# Nanobody design against single-stranded DNA-binding protein

The target is single-stranded DNA-binding protein.

Target sequence: MSGSVNKVILVGNLGKDPEVRRGQSGAKIVSFSLATSDTWNDRVSGERRERTEWHRIVIFNDRLADLAESFLRKGRKVYLEGALQTRKWTGQDGTENYTTEVIVDRFRGELVLLDSRPEGETQF

Starting nanobody, numbered sequentially along the chain: QVQLQESGGGSVQPGGSLTLSCAASGYTSSIYRMGWFRQAPGKENEGVAAINFVYRRLTYADSVKGRFTISRDNAKDTVYLRMNSLKPEDTAIYYCASRDPKNAKSGEWNYWGQGTQVTVSS

Folding the sequences together gives this model.
Amino acid sequence: MSGSVNKVILVGNLGKDPEVRRGQSGAKIVSFSLATSDTWNDRVSGERRERTEWHRIVIFNDRLADLAESFLRKGRKVYLEGALQTRKWTGQDGTENYTTEVIVDRFRGELVLLDSRPEGETQF
Amino acid sequence: QVQLQESGGGSVQPGGSLTLSCAASGYTSSIYRMGWFRQAPGKENEGVAAINFVYRRLTYADSVKGRFTISRDNAKDTVYLRMNSLKPEDTAIYYCASRDPKNAKSGEWNYWGQGTQVTVSS
């Protein structure tokens, strides 16, 4: 079959509450920005350094979109799996632009909340 | 809207094993937690095991820890209760239940199956 892999795995925090919209079919689409950070000690100074990368996430998977709308909020930490997709769009000045997104499609993907908040494990 | 169907109940000798299944159908896309409850004759309904799909966390009653395992088949909207080292006190009607996000704060379970009998006789 295919001899390629397009899979993205991210663990990070939401930058703001998710946006929810409907596609042409009426299907729910959830999107948000996810921050991932690298931290290291500077080799010369020994000081701690941090670099943050922002990822645009779009969920087309019906089940995961419902869960995202219900449970995701600004600052929440998640694990997700999706695929890279670059779309082209034309700006108002006629300039062609490209946006790369991580897509959680209808047939595949994962979304798991990783917050450490207690859940009451002994309660039903 | 959501229907839950248990299966796998039956009679076994003490020390035996059974696996219960609970298949969810209907509008299942928002279910975030499923669990098993049981009611023995003359006793109140009690929680046995539950799985939270969002946090990927498991809950067990103390009386079944180490003997029972709850698991989920994501592809089929089905949860299982594998019951090992069964004892006569495990005899009960076992019920599957599910919870959606609107009940997350209240803790109420939205949907219930009809139950399946498990009998452990010596």

All structures and binding outcomes described here are computed predictions, not measurements.

## The helical face around Leu67 and Phe71

The first variant changes the binder's isoleucine 31 to methionine, valine 54 to alanine and proline 101 to threonine. The modelled interface improves, making this the current lead. Met31 forms a backbone hydrogen bond to target Arg63, while Ala54 retains valine's contacts with target Leu67, Phe71 and Leu113. Thr101 keeps target Ser70 but lets go of Phe71. Binder Arg99 gains a salt bridge to target Glu121, though Ser29 and Thr59 lose contacts. No single edit can take the credit.

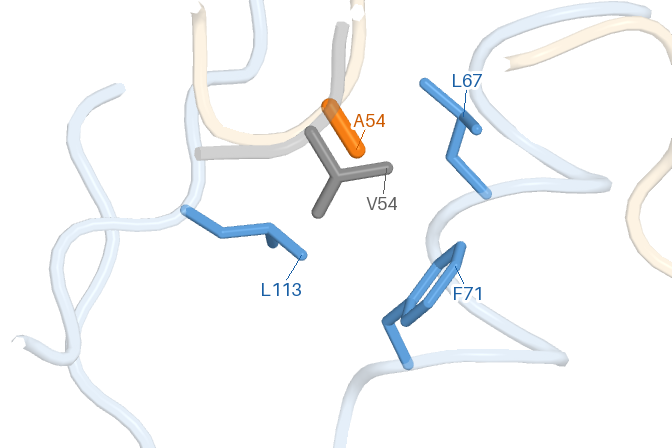
Valine 54 to alanine beside target Leu67, Phe71 and Leu113, with the old side chain gray, the new one orange and target residues blue. These views use one predicted model apiece and draw its polar contacts as dashes; the text counts only contacts that most of the models share.

Changing methionine 31 to isoleucine, alanine 54 to valine and alanine 104 to proline is predicted to be harmful. Binder positions 31 and 54 keep their contacts, but Pro104 loses alanine's hold on target Phe71, and binder Arg99 loses its salt bridge to target Glu121. Either loss could contribute.

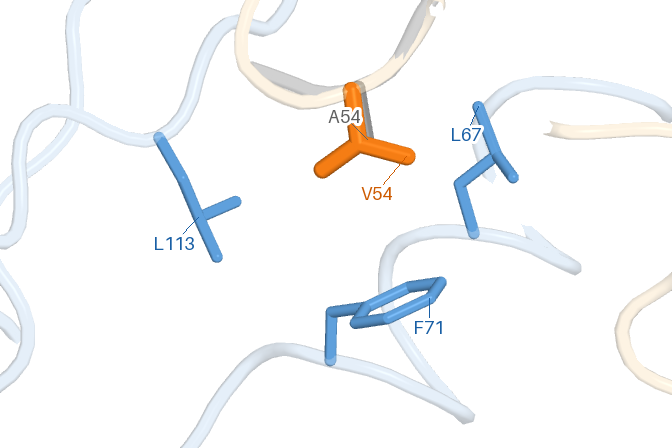
Alanine 54 to valine beside target Leu67, Phe71 and Leu113.

On its own, methionine 31 to isoleucine is predicted to be tolerated, and the current lead stays. The hydrogen bond to target Arg63 uses the backbone and survives the swap. This suggests that the previous loss involved the edits at 54 or 104.

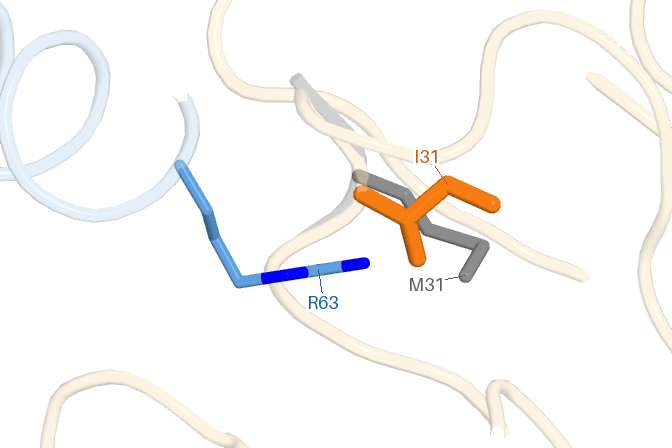
Methionine 31 to isoleucine beside target Arg63.

The next variant combines alanine 54 to phenylalanine, arginine 57 to histidine and threonine 101 to leucine. It is predicted to be severely damaging, with no reliable docking arrangement. Binder Arg57 has no steady contact to lose, whereas Ala54 and Thr101 lie against the target. Crowding by their larger replacements is plausible but unproven.

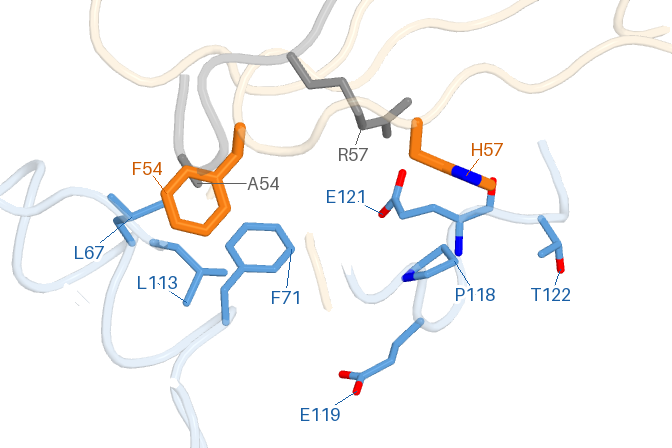
Alanine 54 to phenylalanine and arginine 57 to histidine, with target Leu67, Phe71, Leu113 and Glu121.

With methionine 31 to isoleucine, threonine 101 to proline and alanine 104 to valine, the modelled interface deteriorates. Pro101 adds target Phe71 and Val104 adds target Gly120. However, Ile31 only grazes target Arg63, binder Ala54 leaves Phe71, and binder Arg99 again parts from target Glu121. The new contacts apparently do not make up for those displaced.

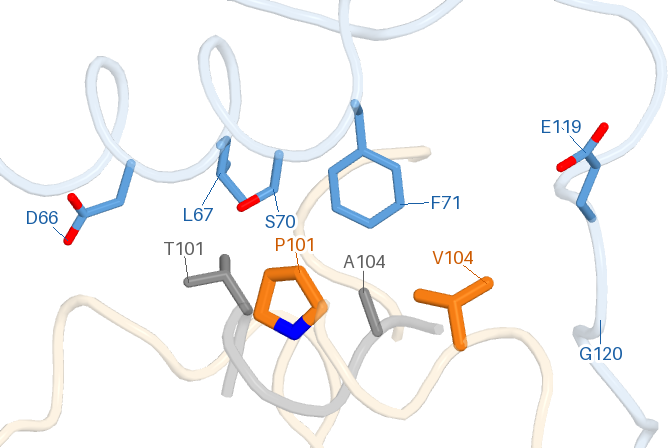
Threonine 101 to proline and alanine 104 to valine, with target Ser70, Phe71 and Gly120.

## The Leu113 strand and neighbouring Glu121

Tyrosine 55 to leucine brings a large predicted loss. The binder's tyrosine rests against target Leu113, and with leucine the complex cannot be modelled with confidence. Hydrophobicity alone seems insufficient here; the broad, flat ring may be what counts.

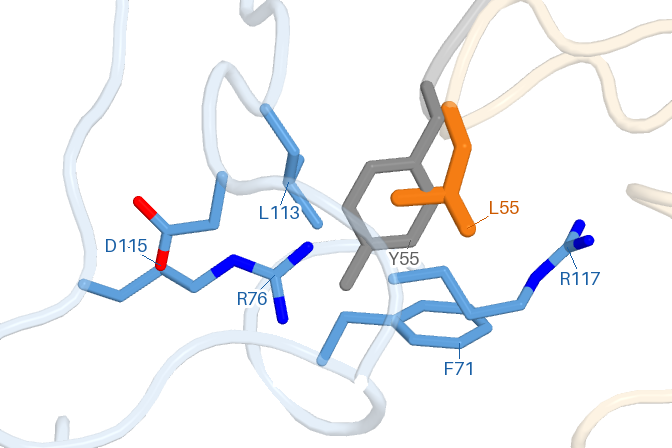
Tyrosine 55 to leucine near target Phe71, Leu113 and Asp115.

Tyrosine 32 to histidine is predicted to impair binding. The binder's Tyr32 lies against target Phe71 and Glu121 and hydrogen-bonds to the latter, while the shorter histidine keeps only Phe71. Binder Asn52 also loses its bond to target Glu121, and binder Arg33 its bond to target Gln123. The tyrosine hydroxyl may help hold this stretch of the target in place.

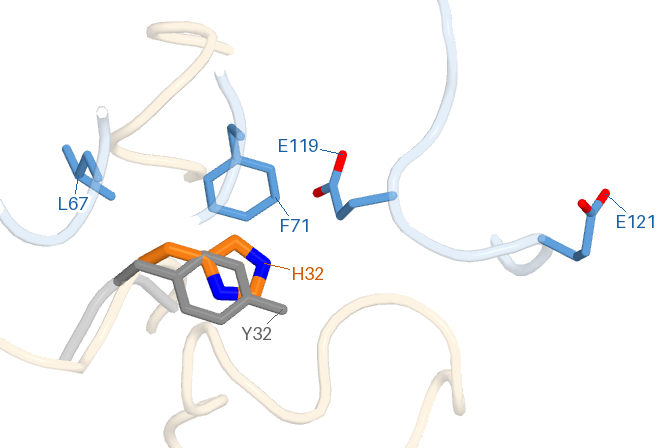
Tyrosine 32 to histidine beside target Phe71 and Glu121.

Replacing tyrosine 55 with arginine is predicted to be very harmful, and no dependable pose emerges. A flexible, charged side chain is probably a poor substitute for a ring against target Leu113, particularly with the target's own Arg76 and Arg117 nearby.

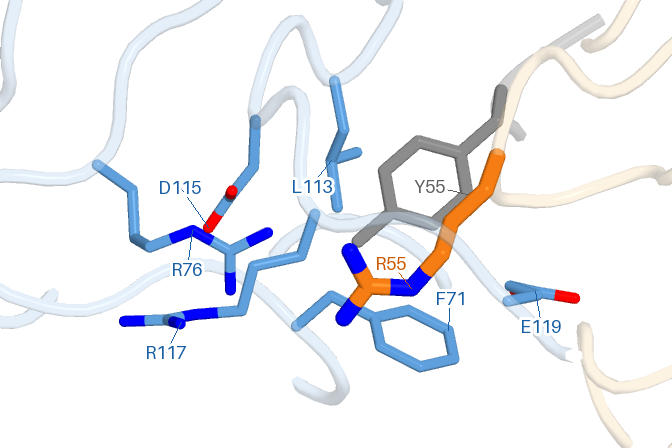
Tyrosine 55 to arginine near target Arg76, Leu113, Asp115 and Arg117.

## Around Asp66 and Ser70

Serine 29 to glutamate, serine 30 to asparagine and alanine 50 to isoleucine together give a large predicted loss, leaving the binder's placement uncertain. In the current lead, Ser29 brushes target Asp62 and Asp66, Ser30 hydrogen-bonds to Asp66, and Ala50 meets target Phe124. Glutamate could be repelled by the aspartates, or isoleucine could crowd Phe124, but the effects cannot be separated.

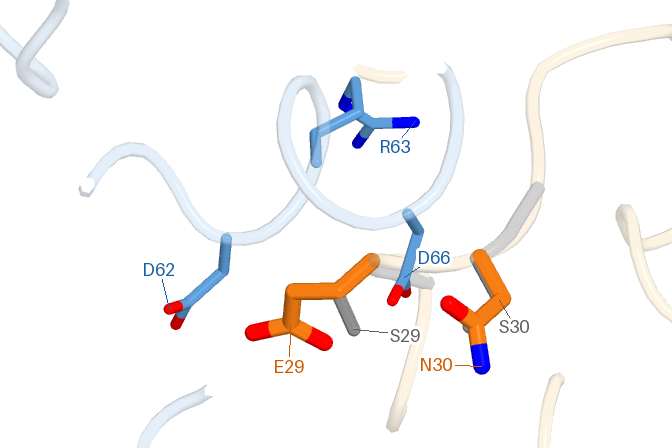
Serine 29 to glutamate and serine 30 to asparagine, laid onto the current lead's pose beside target Asp62, Arg63 and Asp66.

Threonine 101 to tyrosine is predicted to be highly damaging. Where threonine touches target Ser70, tyrosine also reaches Asp66 and Phe71 and bonds to the Asp66 backbone. Yet binder Ala54 and Ala104 both lose Phe71, binder Arg99 loses target Glu121, and binder Lys102 approaches the like-charged target Lys28. The bulky ring appears to gain its contacts at its neighbours' expense.

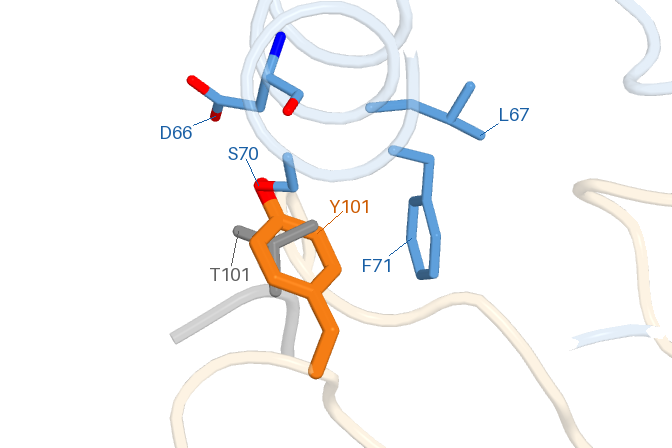
Threonine 101 to tyrosine beside target Asp66, Ser70 and Phe71.

## From Glu110 to the C-terminal tail

With arginine 56 to serine, the modelled interface deteriorates sharply. Serine still touches target Val112 but cannot replace the salt bridge to target Glu110. Binder Arg33 and Asn52 also lose their bonds to target Glu121. The charge pair therefore looks like an anchor for the wider interface.

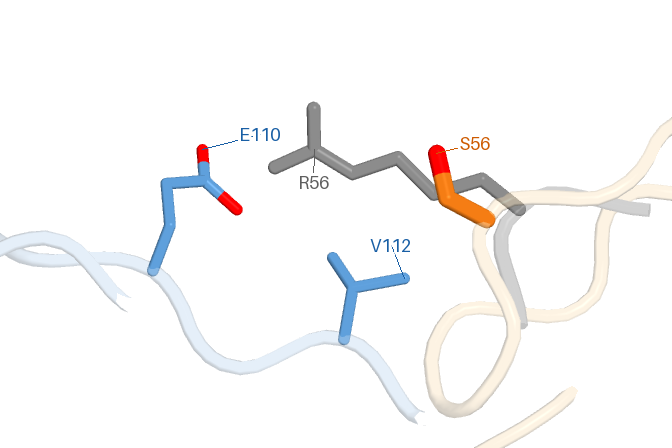
Arginine 56 to serine beside target Glu110 and Val112.

A variant carrying serine 30 to alanine, tyrosine 55 to serine and arginine 57 to histidine is predicted to impair binding severely and yields no trustworthy complex. It removes both the hydroxyl that bonds to target Asp66 and the ring against target Leu113. Earlier results at binder position 55 make the missing ring a likely contributor.

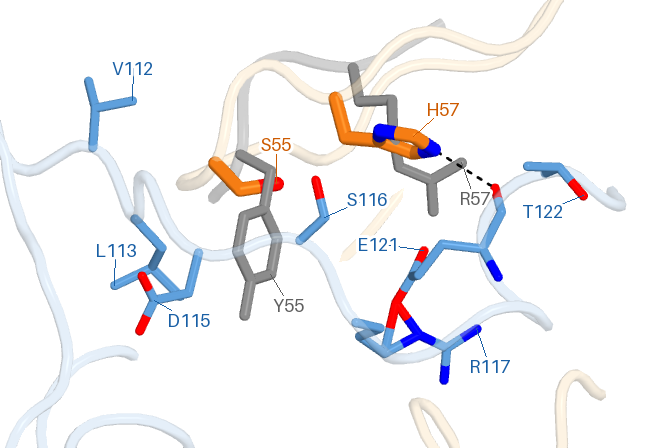
Tyrosine 55 to serine and arginine 57 to histidine, with target Leu113, Asp115 and Glu121.

Tyrosine 32 to tryptophan produces a predicted loss. Like histidine, tryptophan keeps target Phe71 but gives up Glu121, and here binder Arg33 and Arg99 lose their salt bridges to that glutamate too. Since both a smaller and a larger ring fall short, tyrosine's well-placed hydroxyl is the likely difference.

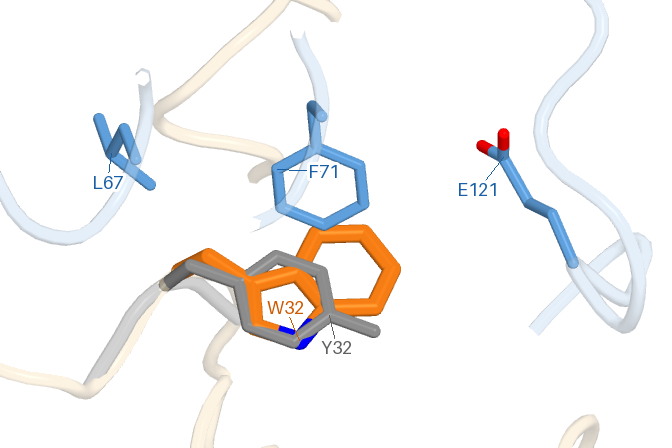
Tyrosine 32 to tryptophan beside target Leu67, Phe71 and Glu121.

Combining tyrosine 32 to tryptophan with alanine 50 to isoleucine and tyrosine 55 to glycine is predicted to be far more harmful than helpful: the loss is large and the pose unresolved. The edits alter the binder's contacts with target Glu121, Phe124 and Leu113 at once. Trp32 is already unfavourable alone, and glycine leaves no side chain to cover Leu113. The effect of Ile50 remains unknown.

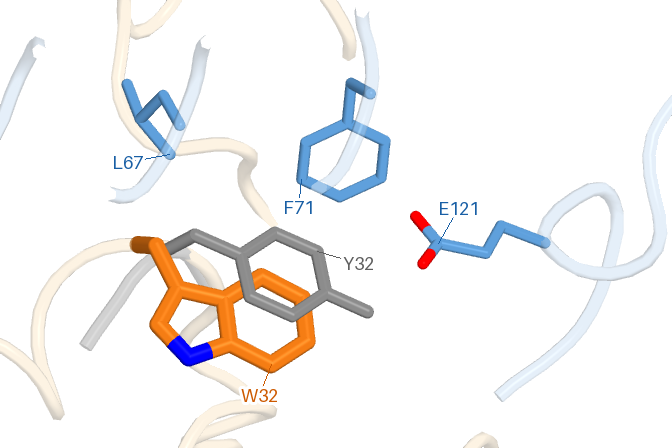
Tyrosine 32 to tryptophan, laid onto the current lead's pose beside target Leu67, Phe71 and Glu121.

Tyrosine 55 to tryptophan is predicted to be advantageous, and this variant becomes the current lead. Tryptophan keeps target Leu113, extends to Phe71, Arg117 and Pro118, and hydrogen-bonds to both the backbone and side chain of Asp115. Binder Ala54 loses its nonpolar contact with Leu113, while binder Thr28 gains a hydrogen bond to target Arg63. The indole seems to suit this site by pairing a broad aromatic face with a hydrogen-bond donor.

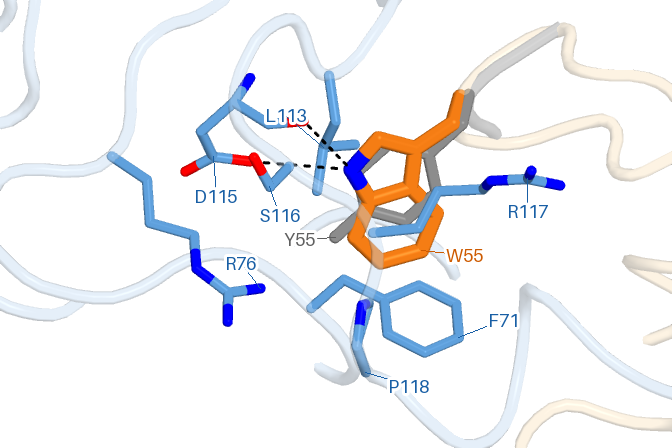
Tyrosine 55 to tryptophan among target Phe71, Leu113, Asp115, Arg117 and Pro118.

Serine 29 to glutamine, serine 30 to asparagine and threonine 59 to methionine are together predicted to be harmless, with no gain, so the current lead stays. Gln29 picks up a hydrogen bond to target Asp66 as position 30 loses one. Met59 extends threonine's contact with target Phe124 to Thr122 and Gln123, while binder Trp55 loses a bond to target Asp115. These changes may simply cancel out.

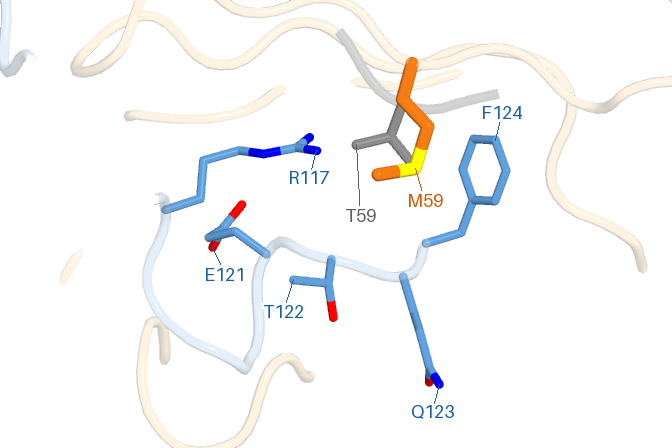
Threonine 59 to methionine beside target Thr122, Gln123 and Phe124.

Changing tryptophan 55 to tyrosine, arginine 56 to glycine and threonine 101 to proline causes a large predicted loss. Tyr55 retains only target Leu113 and Pro118, Gly56 forfeits the salt bridge to target Glu110, and Pro101 lacks the hydrogen bond that Thr101 makes to target Asp66 in the current lead. Binder Thr28 and Met31 also release target Arg63. The outcome agrees with the single edits at 55 and 56, though each edit's share is unknown.

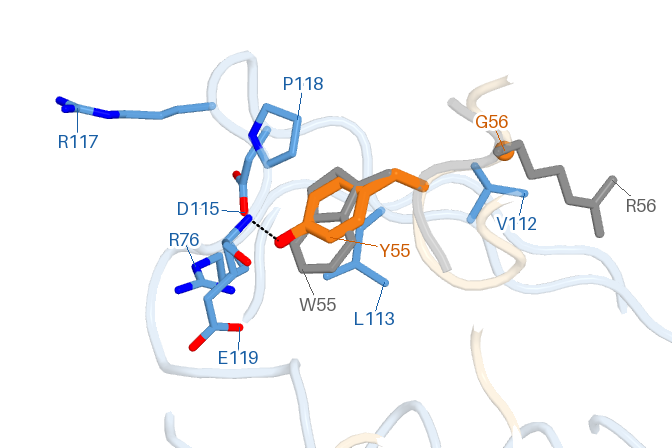
Tryptophan 55 to tyrosine and arginine 56 to glycine, with target Val112, Leu113, Asp115 and Pro118.

## The resulting design

The best design carries four edits: isoleucine 31 to methionine, valine 54 to alanine, tyrosine 55 to tryptophan and proline 101 to threonine. It is predicted to bind far better than the starting nanobody, with moderate confidence in the modelled interface.

Final sequence: QVQLQESGGGSVQPGGSLTLSCAASGYTSSMYRMGWFRQAPGKENEGVAAINFAWRRLTYADSVKGRFTISRDNAKDTVYLRMNSLKPEDTAIYYCASRDTKNAKSGEWNYWGQGTQVTVSS

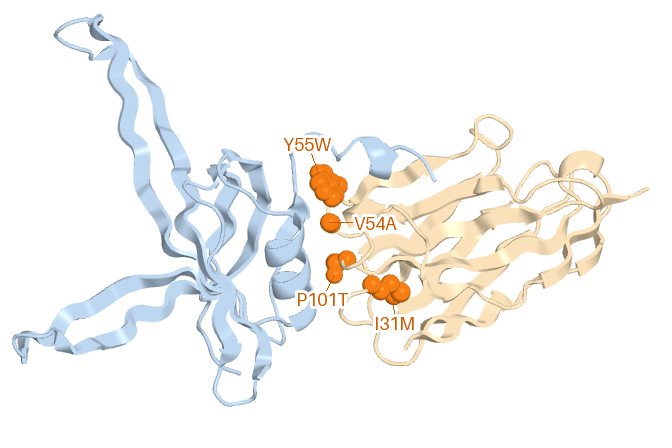
The whole final complex, with the target pale blue, the binder pale orange and side chains that differ from the start as orange spheres.

## What the target wants from a binder

The predictions favor a large aromatic residue at binder position 55, preferably tryptophan, to cover target Leu113 and bond to Asp115. They favor arginine at 56 to pair with target Glu110, and tyrosine at 32 to link target Phe71 and Glu121. Binder Arg33, Asn52 and Arg99 also engage Glu121, and several weaker variants disturb that network.

Compact residues at binder positions 54, 101 and 104 appear to suit the surface around target Phe71, although the evidence for 54 and 104 comes only from combined edits. Binder Phe37, Ala50, Thr59 and Trp109 surround target Phe124, but none is tested alone. Position 31 accepts methionine or isoleucine, and positions 29, 30 and 59 show some latitude.

The predictions argue against removing the ring at 55 or the positive charge at 56, swapping Tyr32 for histidine or tryptophan, and placing a bulky ring at 101. Added contacts are not expected to help when they displace existing ones at target Phe71 and Glu121.